# Nanobody variants against an AraC family regulator

The target is the mar-sox-rob regulon activator, an AraC family transcriptional regulator from Enterobacterales.

Target sequence: MQKEIIISLTEWIDQNLGNNLSIDEVAAKSGYSKWHLQRMFRAMTRQTLGDYIRDRRLAKAAEALCVSQRPVFDIALQYGYESQQTFSRVFRRKFDLTPTAYRHSQRCRPVPAFSNVGSLS

Starting nanobody, numbered sequentially along the chain: EVQLVESGGRLVRTGGSLRLSCAASGFTFSIFYMGWFRQAPGKEREVVAIISHDGGKTWHADFVKGRFTISRDNAKNTVYLQMNSLKPEDTAVYYCAALFGRFTDNLVGGVQYWGQGTQVTVSS

All structures and binding outcomes here are computed predictions, not measurements.

## Trial 1: I31W/Y113N

In the binder, Ile31 of CDR1 rests against target Lys3, Ile7 and Met44, while Tyr113 of CDR3 hydrogen-bonds to the target backbone at Thr45 and Arg46. The replacements reduce predicted binding, so the starting design stays. The variant cannot be placed reliably on the target; crowding by tryptophan or loss of the tyrosine's reach could be responsible.

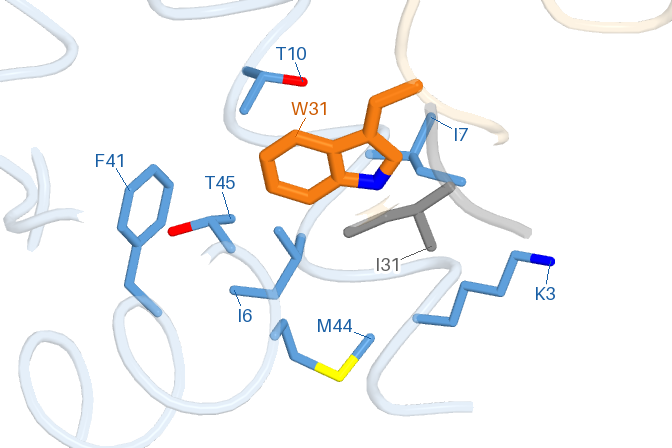
I31W near target Lys3, Ile7 and Met44, with the old side chain gray, the new one orange and target residues blue. These views use one predicted model apiece and draw its polar contacts as dashes; the text counts only contacts that most of the models share.

## Trial 2: F100L/N106R

CDR3's Phe100 contacts target Ile6, Thr10, Phe41, Thr45 and Tyr52, and Asn106 hydrogen-bonds to target Tyr102. Predicted affinity rises sharply, and both replacements are carried forward.

Leu100 keeps those contacts except Ile6 and adds a backbone hydrogen bond to target Tyr52. Arg106 reaches target Glu63, Cys66 and Val111 and bonds to the backbone of Arg109. Leucine may let the loop settle closer, and arginine may suit the acidic neighborhood, but their effects cannot be separated.

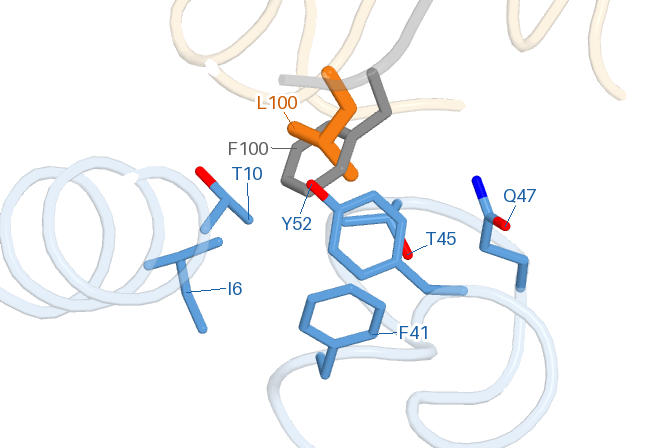
F100L among target Thr10, Phe41, Thr45 and Tyr52.

## Trial 3: G56M/W59I

In CDR2, Gly56 grazes target Val117, and Trp59 lies against target Pro112 and Phe114. Predicted binding is essentially unchanged, and neither replacement is kept. Met56 forms a backbone hydrogen bond with target Val117, and Ile59 meets target Val111, Pro112 and Phe114. Binder Arg106 loses its contact with target Val111, possibly offsetting the gains.

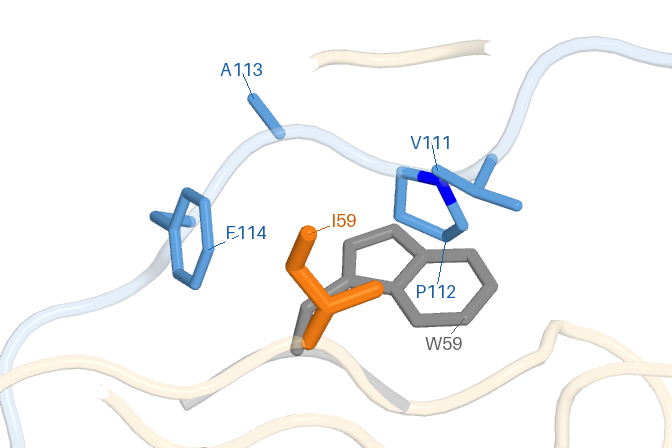
W59I beside target Val111, Pro112 and Phe114, with the old binder superimposed on the new pose.

## Trial 4: S52W/G56L

Binder Ser52 has no consistent target contact, and Gly56 only brushes target Val117. The variant is predicted to bind about as well as the best design so far, which stays. Trp52 reaches target Val117, while Leu56 finds no lasting partner. Extra hydrophobic bulk near this target loop seems to add little.

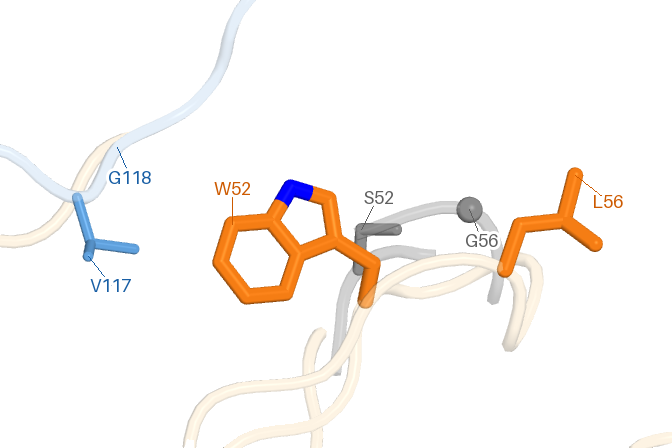
S52W/G56L near target Val117 and Gly118.

## Trial 5: K57N/D105H

Lys57 in CDR2 lightly contacts target Phe114 and Val117, and Asp105 in CDR3 sits near the like-charged target Glu63. Predicted affinity holds level, and the pair is set aside. Asn57 touches target Leu120, and His105 makes no stable contact. Removing the acid brings no evident gain, suggesting that the repulsion costs little.

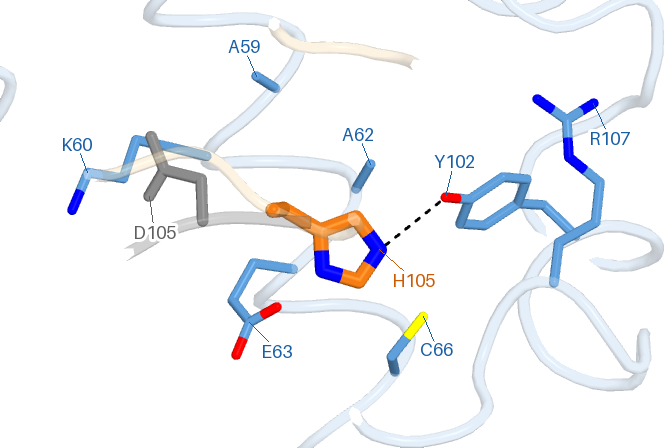
D105H near target Ala59, Glu63 and Tyr102.

## Trial 6: R102G/R106Y

CDR3's Arg102 leans on target Glu11 and bonds through its backbone to target Asp14. Binder Arg106 engages target Glu63, Cys66, Arg109 and Val111. This variant is predicted to bind far more weakly and is dropped.

Gly102 scarcely reaches target Glu11, Tyr106 retains only target Glu63, and binder Leu100 loses its contact with target Thr10 and its bond to Tyr52. A flexible glycine may loosen CDR3, although this pair alone cannot show which replacement matters.

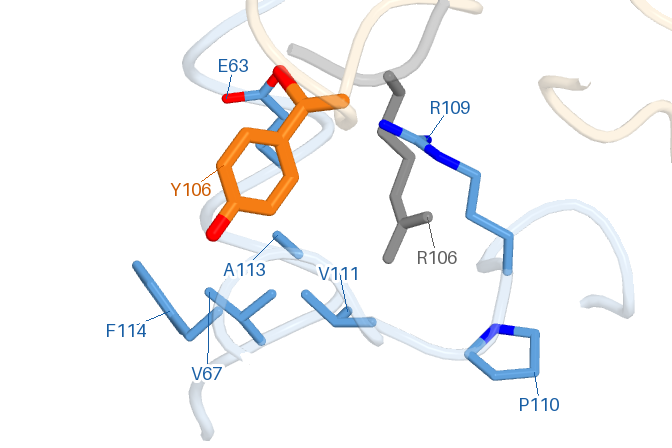
R106Y near target Glu63, Arg109 and Val111.

## Trial 7: K57T/R106Y

Binder Arg106, against target Glu63, Cys66 and Val111, again becomes tyrosine, now alongside a replacement of Lys57, which skims target Phe114 and Val117. Predicted binding is about the same, so the best design so far stands.

Thr57 has no regular partner. Tyr106 spreads over target Glu63, Cys66, Val67, Cys108 and Pro110 and bonds to the Cys108 backbone. Tyrosine can apparently serve here, which points to R102G as the likelier cause of the loss in trial 6.

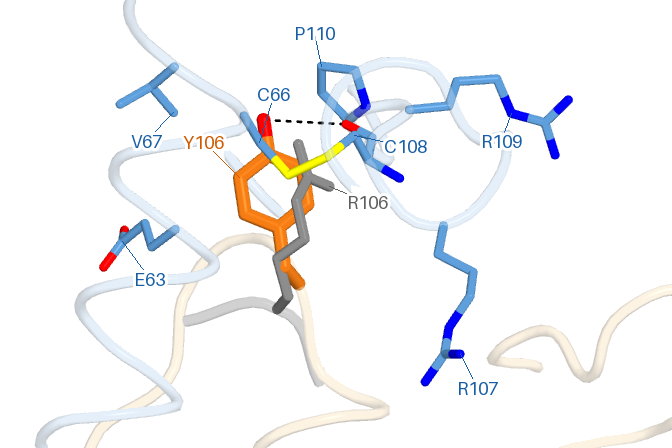
R106Y beside target Glu63, Cys66, Cys108 and Pro110.

## Trial 8: L107V/G109I

In CDR3, Leu107 lacks a consistent contact, and Gly109 just grazes target Ala59 and Lys94. Predicted binding is improved, and both replacements are kept.

Ile109 settles against target Ala59, while Val107 still has no firm partner. Binder Asp105 gains a backbone hydrogen bond with target Val111, though Leu100 loses target Phe41. Isoleucine plausibly fills space beside the target helix, but either branched side chain could help shape the loop.

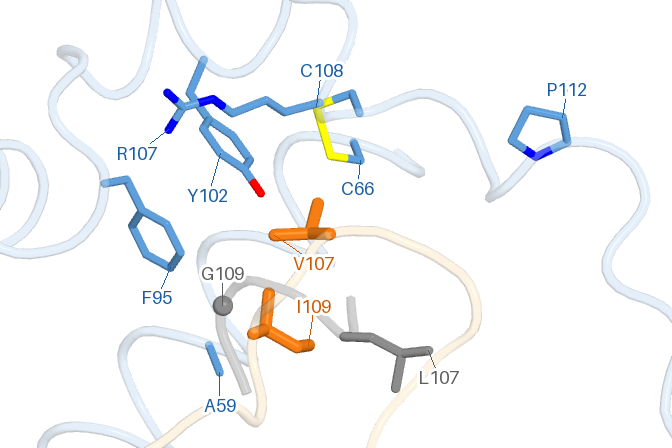
L107V/G109I near target Ala59, Phe95 and Tyr102.

## Trial 9: T104N/Q112T

CDR3's Thr104 touches target Glu63, and Gln112 hydrogen-bonds to target Gln47. The pair leaves predicted affinity about where it was and is not adopted. The binder shifts, Asn104 disengages, and Thr112 touches target Gln47 without the hydrogen bond. New hydrophobic contacts, such as binder Leu100 with target Phe41, may compensate.

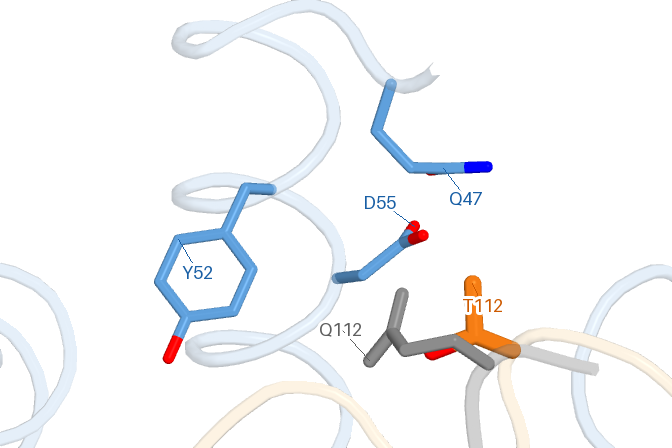
Q112T near target Gln47, Tyr52 and Asp55.

## Trial 10: H53N/G110V

His53 in CDR2 rests on target Ile7, and Gly110 in CDR3 brushes target Arg56. The variant is predicted to bind worse and is discarded.

Asn53 hardly reaches target Ile7, and Val110 meets target Ala59 and Phe95. The binder moves, and its framework Val47 leaves target Val111 and Phe114. Either losing the histidine ring or adding bulk at position 110 could explain the decline.

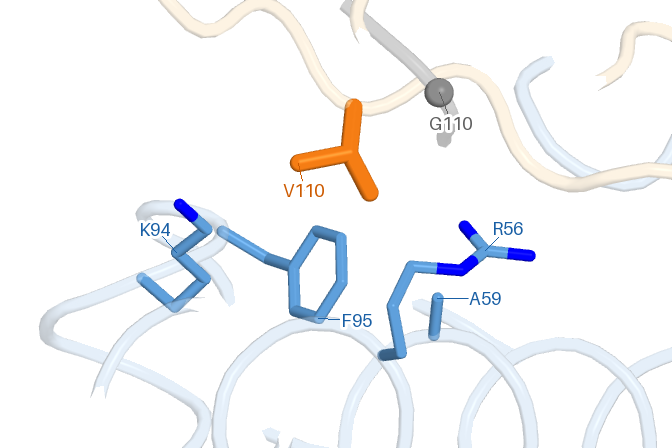
G110V near target Arg56, Ala59 and Phe95.

## Trial 11: H53W/R106D

Binder His53 contacts target Ile7, while Arg106 now lies along target Cys66, Cys108 and Pro110 and bonds to the Cys108 backbone. Predicted affinity falls steeply, and neither replacement is kept. No dependable model of the complex emerges. Aspartate is short and may be repelled by target Glu63, but tryptophan could also crowd the helix carrying target Ile7.

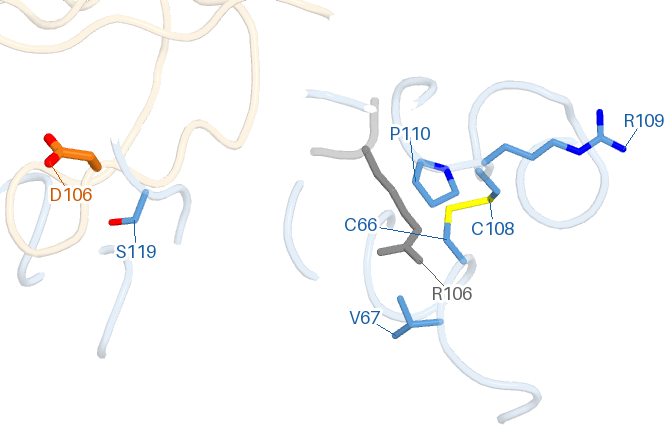
R106D near target Cys66, Cys108 and Pro110, with the variant superimposed on the earlier design's pose.

## Trial 12: S30D/V107P

Ser30 in CDR1 hydrogen-bonds to target Lys3, and Val107 in CDR3 has no stable contact. These replacements are expected to enhance affinity, and the variant becomes the best design so far.

Asp30 forms a salt bridge with target Lys3, and Pro107 sits against target Phe114. Charge pairing and a stiffer loop with an added hydrophobic contact may both contribute.

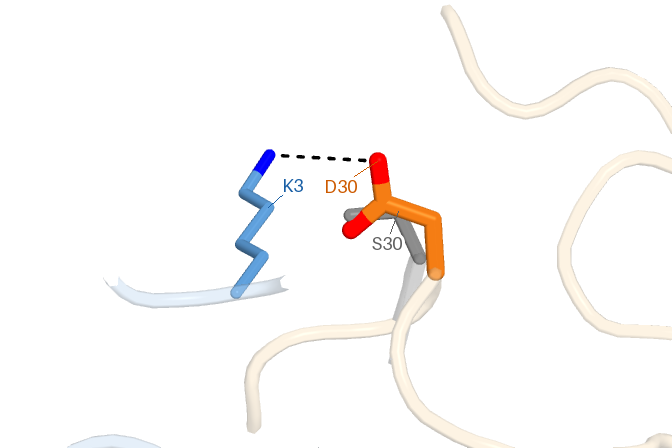
S30D beside target Lys3.

## Trial 13: I31D/F32M

In CDR1, Ile31 contacts target Lys3, Ile7 and Met44, and Phe32 covers target Thr45. Predicted binding is greatly reduced, so the pair is dropped. The binder's placement is too uncertain to assign contacts. Burying a charge against target Ile7 and Met44 is probably costly despite the nearby lysine, and losing the aromatic ring may add to that cost.

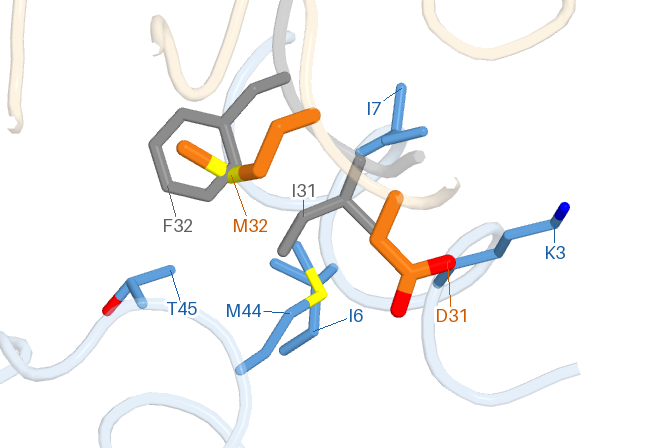
I31D/F32M near target Lys3, Ile7, Met44 and Thr45.

## Trial 14: F27S/G101E

CDR1's Phe27 lightly touches target Met44, Thr45 and Arg46, and CDR3's Gly101 skims target Thr10, Asp14, Tyr52 and Arg56. Much weaker binding is predicted, and the best design so far stays.

Ser27 contacts target Arg46, and Glu101 presses against target Asp14. Binder Phe32 and Leu100 lose target Thr45 and Thr10, respectively. Two acids in a tight space may repel, and Phe27 may have been supporting the shape of CDR1.

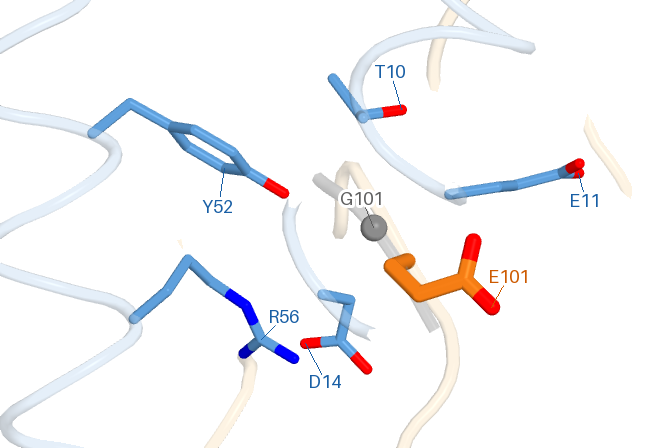
G101E among target Thr10, Asp14, Tyr52 and Arg56.

## Trial 15: D30P/G110L

Binder Asp30 pairs with target Lys3, and Gly110 grazes target Arg56. Predicted affinity falls by a wide margin, and neither replacement is carried forward.

Pro30 cannot form the salt bridge. Leu110 reaches target Asp55, Ala59, Lys94 and Phe95, but the binder shifts: its framework Glu44 loses a salt bridge to target Arg107, and Val47 leaves target Val111 and Phe114. The resemblance to trial 10 suggests that bulk at position 110 displaces the binder, although neither trial isolates it.

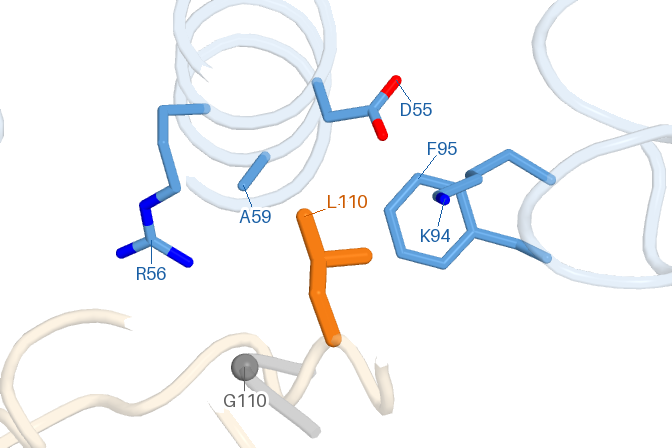
G110L near target Asp55, Ala59, Lys94 and Phe95.

## What the target wants from a binder

The best design overall comes from trial 12. It carries S30D/F100L/N106R/L107P/G109I and is predicted to bind far more tightly than the start, with a confidently modelled interface.

Final sequence: EVQLVESGGRLVRTGGSLRLSCAASGFTFDIFYMGWFRQAPGKEREVVAIISHDGGKTWHADFVKGRFTISRDNAKNTVYLQMNSLKPEDTAVYYCAALLGRFTDRPVIGVQYWGQGTQVTVSS

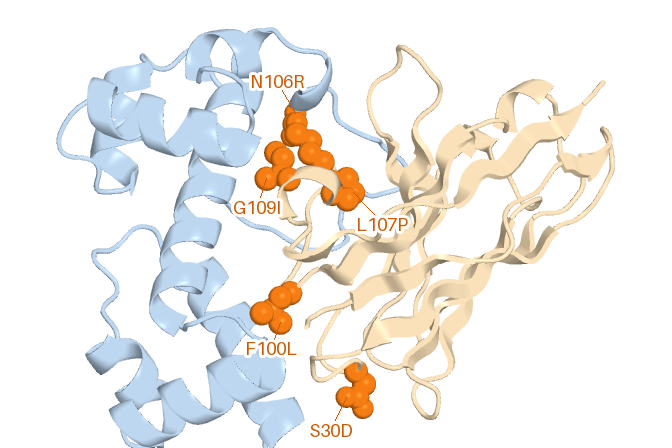
The final complex, with the target pale blue, the binder pale orange and side chains that differ from the start as orange spheres.

In CDR1, the predictions favor an acid at position 30 facing target Lys3, and hydrophobic residues at 31 and 32 over target Ile7, Met44 and Thr45. In CDR3, they favor leucine at 100 against target Tyr52, arginine at 102 beside target Glu11, and isoleucine at 109 by target Ala59 and Phe95. Binder position 106 suits a long hydrogen-bonding side chain, arginine or tyrosine, near target Glu63 and Cys108. Binder Val47, Trp59, Phe103 and Pro107 help give target Phe114 a hydrophobic surround.

The predictions disfavor acids at binder positions 31, 101 and 106, glycine at 102, proline at 30 and bulk at 110, and they support keeping Phe27, His53 and Tyr113. Because every replacement comes paired with another, these preferences for single positions remain inferences.